The target is the bacterial S4 domain-containing protein YaaA.

Target sequence: MKLKIHTDYITLGQLLKKGDLIQSGGEAKGYLNSVEVLVNGEKDQRRGRKIRPGDVVETNGVRIEVE

Starting antibody Fv, numbered sequentially along each chain: VH: QVQLVQSGAEVKKPGASVKVSCKASGYTFTSHQMHWVRQAPGQGLEWIGKILPLFGRSHFNQKFEDRATLTVDRSTSTVYMELSSLRSEDTAVYYCAKTQVINLLYWGQGTTVTVSS VL: DIQMTQSPSSLSASVGDRVTITCRTSGNIYGDLAWYQQKPGKAPKLLIYNADSLADAVPSRFSGSGSGTDYTLTISSLQPEDFATYYCQHVDSSSYTFGGGTKVEIK

Backbone model:
Amino acid sequence: MKLKIHTDYITLGQLLKKGDLIQSGGEAKGYLNSVEVLVNGEKDQRRGRKIRPGDVVETNGVRIEVE
Amino acid sequence: QVQLVQSGAEVKKPGASVKVSCKASGYTFTSHQMHWVRQAPGQGLEWIGKILPLFGRSHFNQKFEDRATLTVDRSTSTVYMELSSLRSEDTAVYYCAKTQVINLLYWGQGTTVTVSS
Amino acid sequence: DIQMTQSPSSLSASVGDRVTITCRTSGNIYGDLAWYQQKPGKAPKLLIYNADSLADAVPSRFSGSGSGTDYTLTISSLQPEDFATYYCQHVDSSSYTFGGGTKVEIK
Repeated sequence: MKLKIHTDYITLGQLLKKGDLIQSGGEAKGYLNSVEVLVNGEKDQRRGRKIRPGDVVETNGVRIEVE
Repeated sequence: QVQLVQSGAEVKKPGASVKVSCKASGYTFTSHQMHWVRQAPGQGLEWIGKILPLFGRSHFNQKFEDRATLTVDRSTSTVYMELSSLRSEDTAVYYCAKTQVINLLYWGQGTTVTVSS
Repeated sequence: DIQMTQSPSSLSASVGDRVTITCRTSGNIYGDLAWYQQKPGKAPKLLIYNADSLADAVPSRFSGSGSGTDYTLTISSLQPEDFATYYCQHVDSSSYTFGGGTKVEIK
């Protein structure tokens, strides 16, 4: 599925919230420690990882194409 | 294959409580939001709330905060929605729905709850 | 919370007609809007997400558009299976509000 952003980037933690994978920013660390996340095919656990249009995030059996 | 299977129809009296179950399969239960939506006869869809089983944390429509409870049983991949202090206007079909990203893509079959004297 | 106002509440149309349904929001929702189709006795089915993205296996005669507070679902050529009720929804972590619905009936 595609996820639109309206800034130059959002953080991985913000993406998780925007994608309804977590309910608040405070849950991001717990999610990233418990659930595998791939950014452009490589594992990433940093909630501050910058995600830009064109990036692909894969987690929890879903593929998120950021636009 | 994602499947959401809900418990059977309920008939309740005003003032009682109802607990509807939603058993999930075909995905990682703990890591996806489960939403609850209801529909009164001849009416539109009304969002009740959501729970993330990983943290057990719920968020509700303000209308239901006082009367609704969402719980999980991780061993059976089941979410429970309990609504207390039932009134006749709580008569509805209650749906569970799983998100795909942010959207409600997978829905249970619905559970009819009838509240009557 | 964001309020969602759908219009019209119902409409009558013939097979082959172009149908347009609108959803107006009480504040900017930045395209975080979904459209659902529901037939009697069935759960809703996702049609459109992100205001304009077609969900998997949904026919291309369905399209979504809009921004800010004004959003539109269009059916370019109505088919017999499209007679249903359509709902918009604000899909954001802080708001999960459905519109009141639009019933599309056979003329």

All structures and binding outcomes described here are computed, and none has been measured.

## Heavy-chain 55 and 58, light-chain 52

The first variant combines heavy-chain Phe55 to Asn and Ser58 to Glu with light-chain Asp52 to Arg, and ranks worse than the starting design. Neither has a reliable docked model, so contacts cannot explain the difference. The starting design remains the running best.

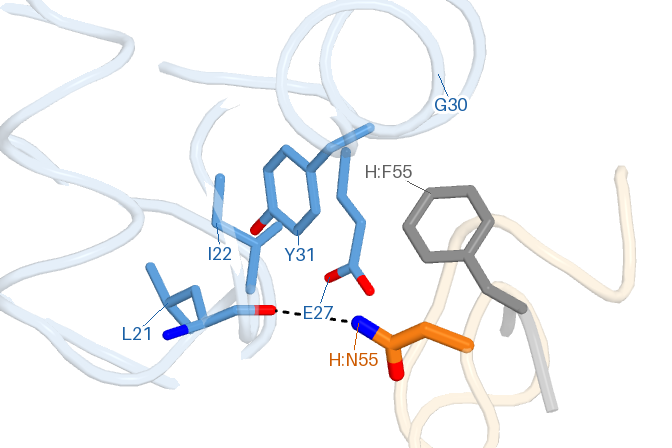
Heavy-chain Phe55 to Asn with target Glu27, Gly30 and Tyr31; close-ups show the old side chain in gray, the new in orange and target residues in blue. Here and below, any dashes link polar atoms that lie close in one sampled model; the description keeps to bonds found in a majority of the models.

## Heavy-chain 33, light-chain 55

Heavy-chain Gln33 to Asn, with light-chain Ala55 to Glu, ranks better and becomes the running best. A credible pose now emerges. In CDR-H1, Asn33 hydrogen-bonds to both the backbone and side chain of target Asp20, while Glu55 only grazes target Met1. The shorter amide may suit Asp20, although neither mutation is tested alone.

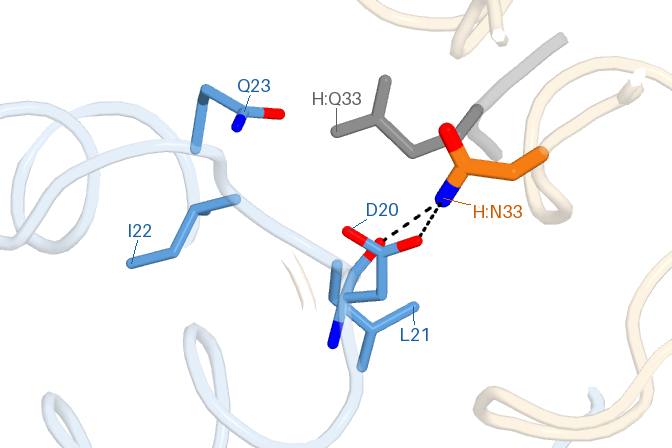
Heavy-chain Gln33 to Asn with target Asp20 and Gln23.

## Heavy-chain 102, light-chain 30 and 93

With heavy-chain Ile102 to Leu and light-chain Tyr30 to Trp and Ser93 to Ala, the design ranks worse. In the running best, Ile102 rests on target Asp20, Tyr30 rests on target His6, and Ser93 brushes target Lys17 and Asp20. The variant's pose is too uncertain to show which change matters.

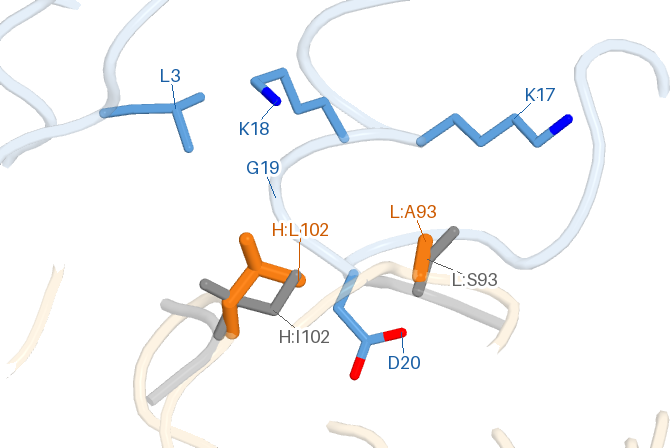
Heavy-chain Ile102 to Leu and light-chain Ser93 to Ala with target Lys17 and Asp20.

## Heavy-chain 52 and 102, light-chain 55

Heavy-chain Leu52 to Phe and Ile102 to Trp, plus light-chain Glu55 to Gly, rank far worse, again without a dependable pose. Leu52 and Ile102 lie against target Leu21 and Asp20, respectively, so aromatic rings may crowd this loop. Gly55 also removes the side chain that grazes target Met1.

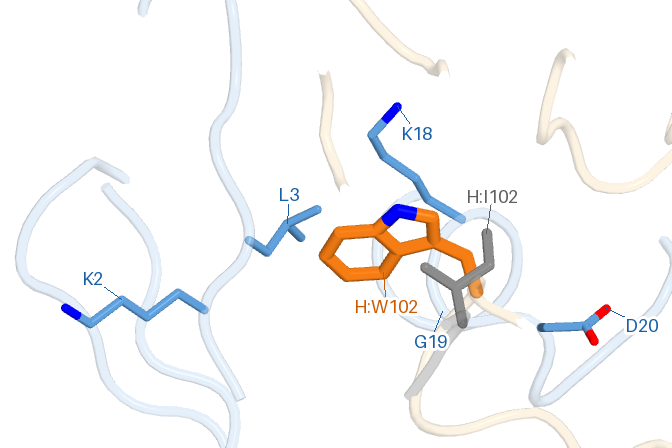
Heavy-chain Ile102 to Trp with target Lys18, Gly19 and Asp20.

## Heavy-chain 57

On its own, heavy-chain Arg57 to Thr ranks better and is carried forward. This CDR-H2 position gives up a salt bridge with target Glu27, but threonine hydrogen-bonds to that glutamate, packs against it and uses its backbone to bond to target Gln23. Light-chain Ser94 also gains a hydrogen bond to target Lys17. A short hydroxyl side chain probably allows a closer fit than the long, flexible arginine.

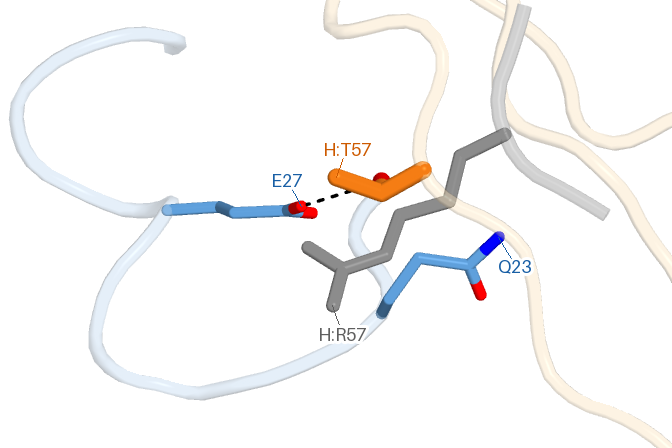
Heavy-chain Arg57 to Thr with target Gln23 and Glu27.

## Light-chain 49 and 96

The variant carrying light-chain Tyr49 to Trp and Tyr96 to Leu ranks worse. Framework Tyr49 covers target Met1 and Lys2, whereas tryptophan reaches only Lys2. Leucine cannot reproduce the hydrogen bond from Tyr96 to target Asp20. Heavy-chain Ser31 and His32 also lose hydrogen bonds to target Asn60, suggesting a wider shift.

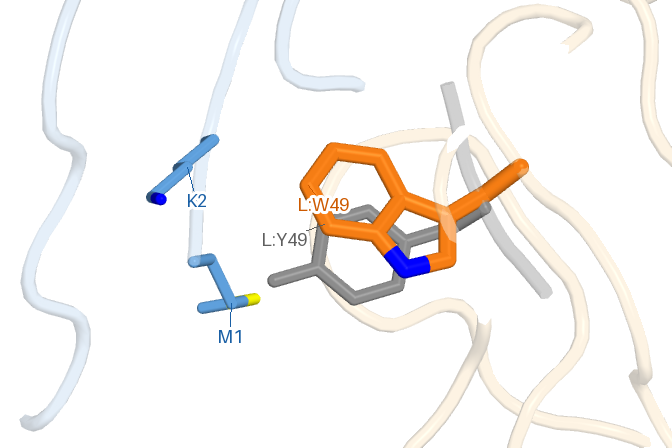
Light-chain Tyr49 to Trp with target Met1 and Lys2.

## Heavy-chain 52, light-chain 30 and 96

Heavy-chain Leu52 to Pro, together with light-chain Tyr30 to Arg and Tyr96 to Asp, ranks far worse. Proline keeps leucine's contact with target Gln23 but loses target Ile22. Arg30 adds a backbone hydrogen bond to target His6, yet Asp96 drops the bond to target Asp20 and may repel it. The bonds from heavy-chain Ser31 and His32 to target Asn60 disappear again.

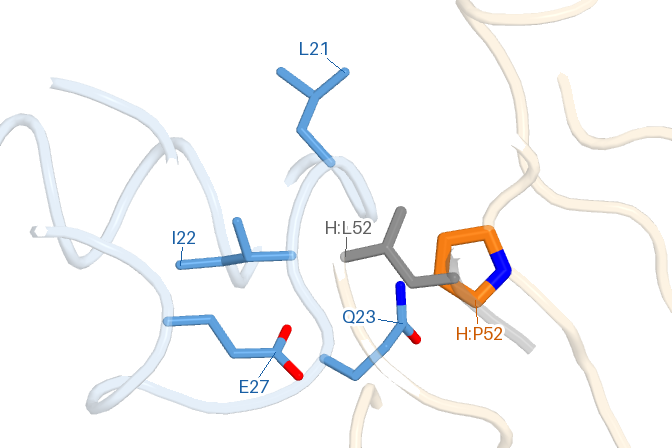
Heavy-chain Leu52 to Pro with target Ile22 and Gln23.

## Light-chain 30 and 53

Light-chain Tyr30 to Asn and Ser53 to Asn rank better, and both join the running best. Asn30 still packs against target His6, so that contact needs no aromatic ring. Asn53 lightly touches target Lys2, where serine makes no lasting contact. These small differences do not clearly explain the gain.

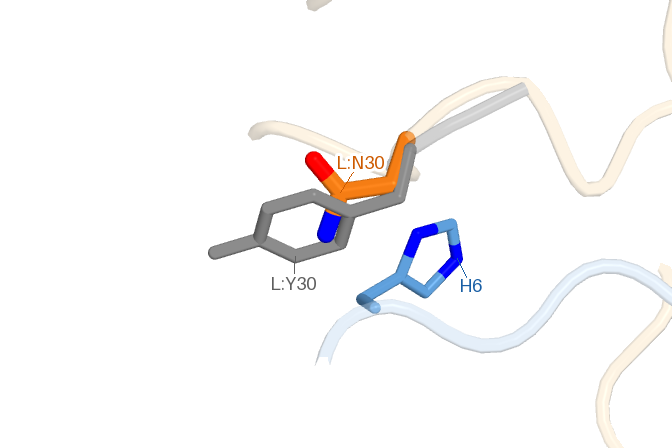
Light-chain Tyr30 to Asn with target His6.

## Heavy-chain 31, light-chain 49 and 50

Combining heavy-chain Ser31 to Arg with light-chain Tyr49 to Leu and Asn50 to Asp gives a variant that ranks far worse. Arg31 keeps the backbone bond to target Asn60 and reaches target Val35. However, Leu49 loses target Met1, and Asp50 loses asparagine's hydrogen bonds to target Lys2 and Lys4. The hold on the target's first strand appears to loosen.

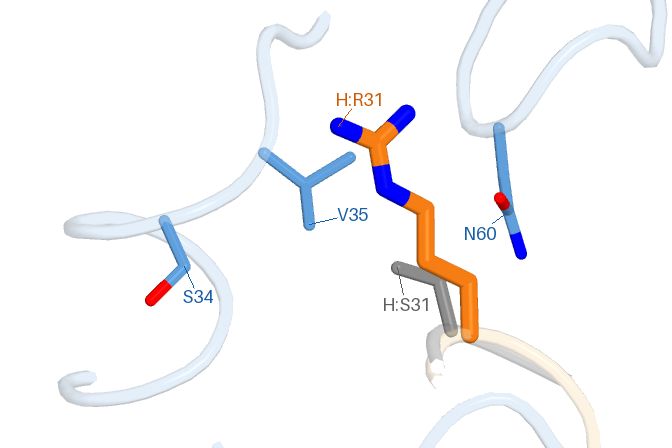
Heavy-chain Ser31 to Arg with target Val35 and Asn60.

## Heavy-chain 99

The single mutation heavy-chain Thr99 to Lys ranks far worse. A salt bridge replaces threonine's hydrogen bond to target Asp20, but neighboring CDR-H3 residues Val101, Ile102 and Asn103 lose their packing on target Gly19, Asp20 and Met1, respectively. Lysine is probably too long here, gaining a charge pair at the expense of the loop's fit.

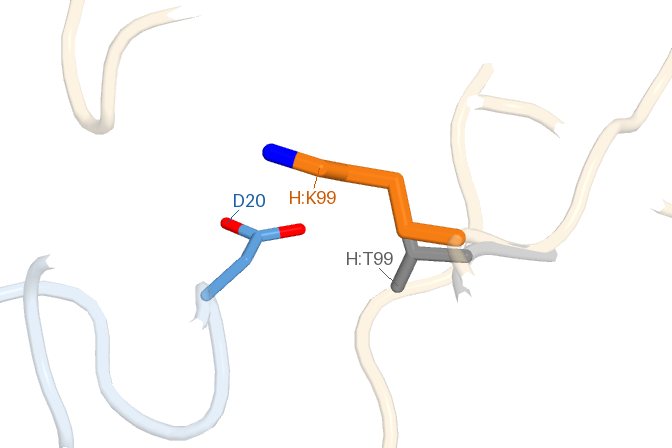
Heavy-chain Thr99 to Lys with target Asp20.

## Heavy-chain 57 and 101

Heavy-chain Thr57 to Phe with Val101 to Pro ranks far worse and yields no trustworthy pose. Phenylalanine lacks the hydroxyl that bonds to target Glu27. Proline may distort CDR-H3 where valine nestles against target Met1, Gly19 and Ile64. Either could be responsible.

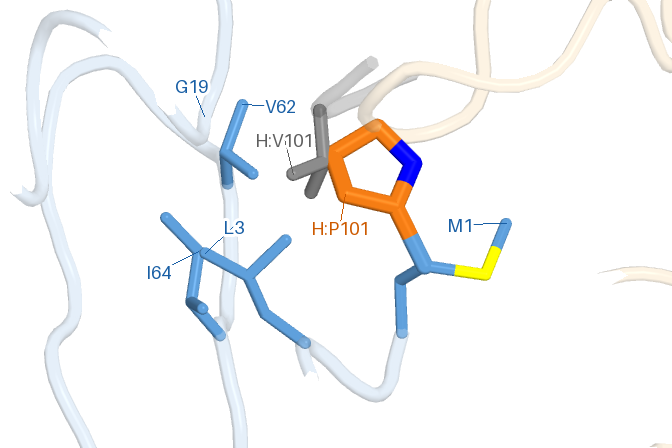
Heavy-chain Val101 to Pro with target Met1, Gly19 and Ile64.

## Light-chain 49 and 50

Light-chain Tyr49 to Leu and Asn50 to Asp, this time with heavy-chain Ser31 unchanged, rank far worse. Leu49 touches target Met1 but not Lys2, and Asp50 packs on target Lys4 without hydrogen bonds. The pair is therefore enough to cause a large drop, despite placing an acid beside two target lysines.

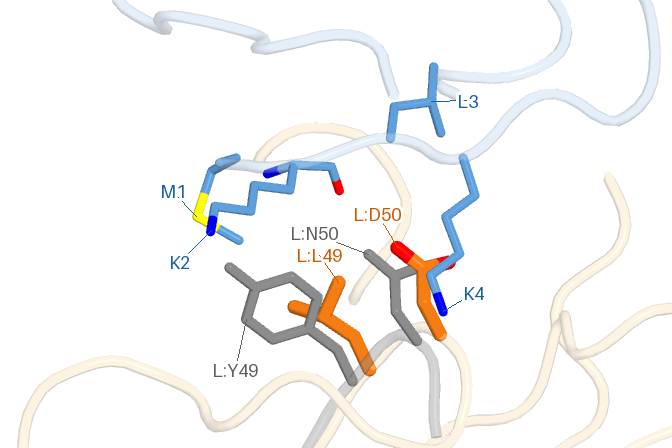
Light-chain Tyr49 to Leu and Asn50 to Asp with target Met1, Lys2 and Lys4.

## Heavy-chain 31 and 102, light-chain 50

Heavy-chain Ser31 to Asn and Ile102 to Leu, with light-chain Asn50 to Asp, rank about the same, so the running best stands. Asn31 adds a hydrogen bond to target Asn60. Leu102 trades target Asp20 for packing on Lys18 and a backbone bond to Gly19, while Asp50 bonds to target Lys4 but loses Lys2. Asp50 is tolerated in this company, which hints that replacing light-chain Tyr49 drives the earlier drop, though the other gains could mask a cost.

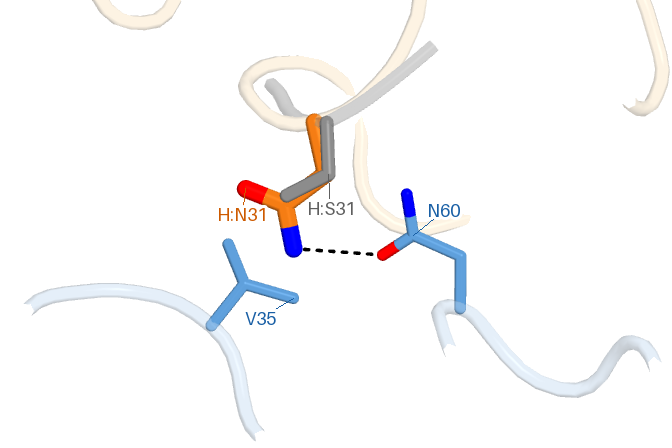
Heavy-chain Ser31 to Asn with target Val35 and Asn60.

## Heavy-chain 54, light-chain 49

Pairing heavy-chain Leu54 to Gln with light-chain Tyr49 to Phe produces a variant that ranks far worse. Glutamine leaves target Tyr31 to hydrogen-bond with target Asn60, and heavy-chain Phe55 loses target Glu27 and Gly30. Phe49, lacking only a hydroxyl, makes no sustained target contact. Two separate patches suffer, so the cost cannot be apportioned.

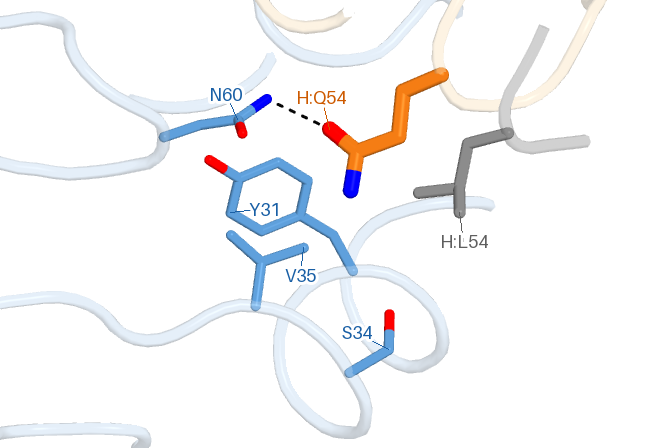
Heavy-chain Leu54 to Gln with target Tyr31 and Asn60.

## Heavy-chain 54 and light-chain 49 again

Heavy-chain Leu54 to Val and light-chain Tyr49 to Lys rank far worse, with no reliable pose. Valine may be too short to reach target Tyr31, and lysine swaps a flat ring for a positive charge near target Lys2.

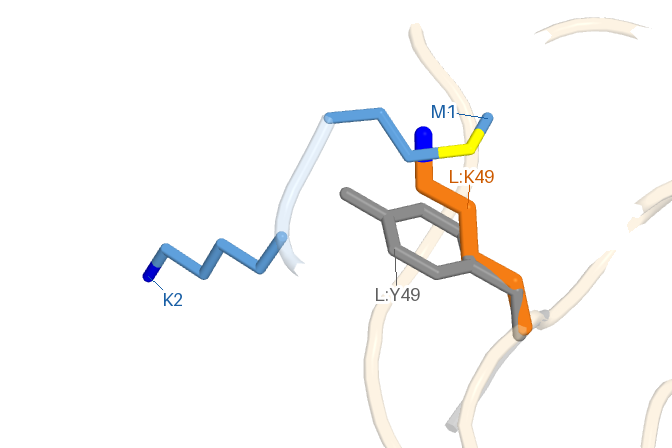
Light-chain Tyr49 to Lys with target Met1 and Lys2, the variant laid onto the earlier design's pose.

## Heavy-chain 33 and light-chain 55 again

The design ranks worse with heavy-chain Asn33 to Thr and light-chain Glu55 to Ala. Threonine keeps a hydrogen bond to target Asp20 but loses those to its backbone and to target Gln23; a hydroxyl offers fewer bonding options than an amide. Ala55 no longer brushes target Met1, and light-chain Ser93 and Ser94 lose their bonds to target Lys17.

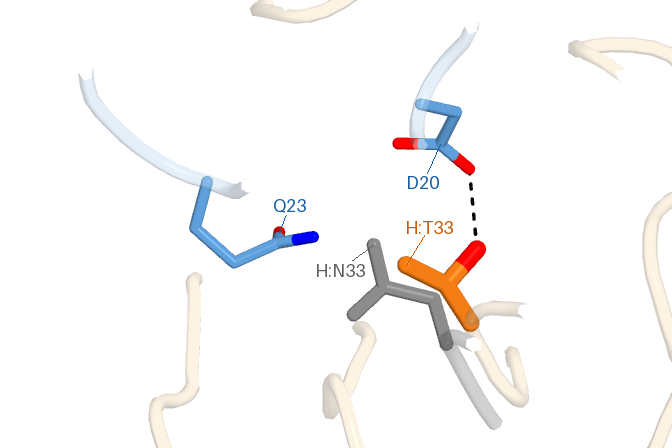
Heavy-chain Asn33 to Thr with target Asp20 and Gln23.

## Heavy-chain 102 and 104, light-chain 95

Heavy-chain Ile102 to Val and Leu104 to Ile, plus light-chain Ser95 to Thr, rank better and form the new running best. Valine adds target Gly19 to the existing contact with Asp20, and heavy-chain Thr99 now also packs on Asp20. The smaller side chain may let CDR-H3 settle closer. Ile104 and Thr95, like their predecessors, make no persistent target contact, but could help indirectly.

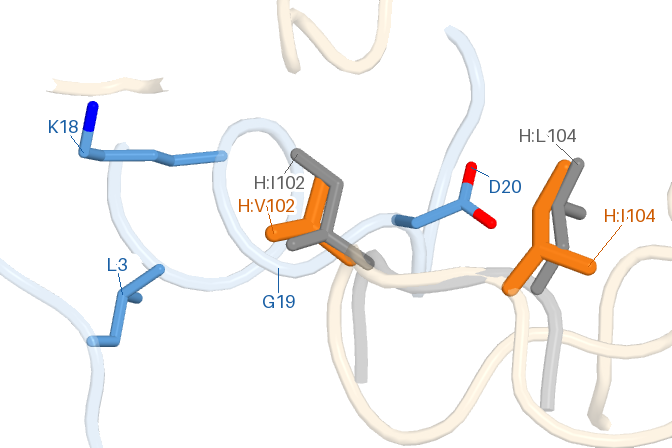
Heavy-chain Ile102 to Val and Leu104 to Ile with target Gly19 and Asp20.

## Heavy-chain 55 and 99

Heavy-chain Phe55 to Ser with Thr99 to Ser ranks worse. Phenylalanine lies across Glu27, Gly30 and Tyr31 of a target helix, whereas serine just skims Glu27. Ser99 loses threonine's hydrogen bond and most of its packing with target Asp20. New light-chain contacts, including a salt bridge from Asp52 to target Lys4, evidently do not compensate.

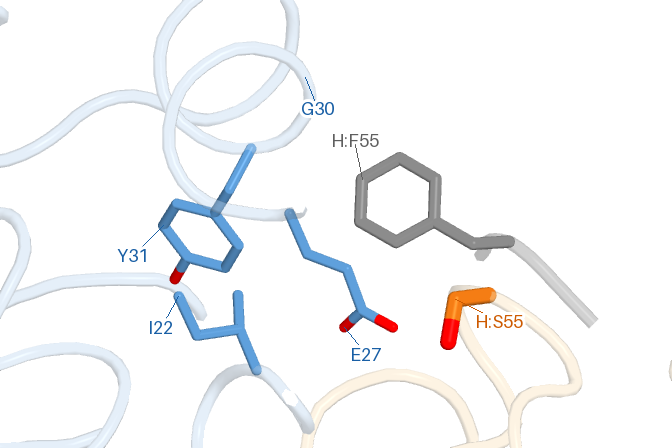
Heavy-chain Phe55 to Ser with target Glu27, Gly30 and Tyr31.

## The resulting design

The best design overall ranks far better than the start and has a confidently predicted interface. It carries heavy-chain Asn33, Thr57, Val102 and Ile104, and light-chain Asn30, Asn53, Glu55 and Thr95.

Final sequence: VH: QVQLVQSGAEVKKPGASVKVSCKASGYTFTSHNMHWVRQAPGQGLEWIGKILPLFGTSHFNQKFEDRATLTVDRSTSTVYMELSSLRSEDTAVYYCAKTQVVNILYWGQGTTVTVSS VL: DIQMTQSPSSLSASVGDRVTITCRTSGNINGDLAWYQQKPGKAPKLLIYNADNLEDAVPSRFSGSGSGTDYTLTISSLQPEDFATYYCQHVDSSTYTFGGGTKVEIK

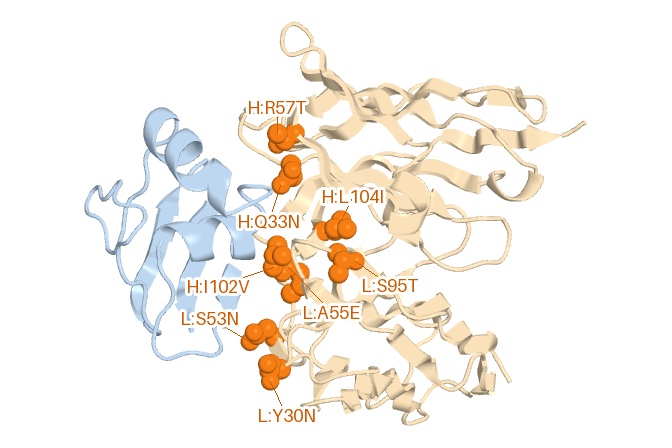
The final complex, with the target in pale blue, the binder in pale orange and side chains that differ from the start as orange spheres.

## What the target wants

The predictions favor a close polar network around target Asp20: hydrogen bonds from heavy-chain Asn33, His35 and Thr99, and a salt bridge from heavy-chain Lys50. Beside it, they favor compact hydrophobic side chains, with heavy-chain Val101 against target Met1, Leu3, Gly19 and Ile64, and Val102 against Gly19 and Asp20.

Along the target's Ile22 to Tyr31 stretch, the preferred heavy-chain residues are leucine at 52 and 54, an aromatic ring at 55 and a short hydroxyl side chain at 57. Heavy-chain Ser31 and His32 supply hydrogen bonds to target Asn60. On the light chain, Tyr49 and Asn50 hold the target's first strand, Asp32 pairs with target Lys18, and Ser93 and Ser94 bond to target Lys17.

The clearest thing to avoid is a long basic side chain at heavy-chain 57 or 99, where a salt bridge ranks below threonine's fit. With less certainty, because the mutations come in groups, the predictions also disfavor replacing light-chain Tyr49, shrinking heavy-chain Leu54 or Phe55, and putting proline or bulky rings at heavy-chain 52 or in the tip of CDR-H3.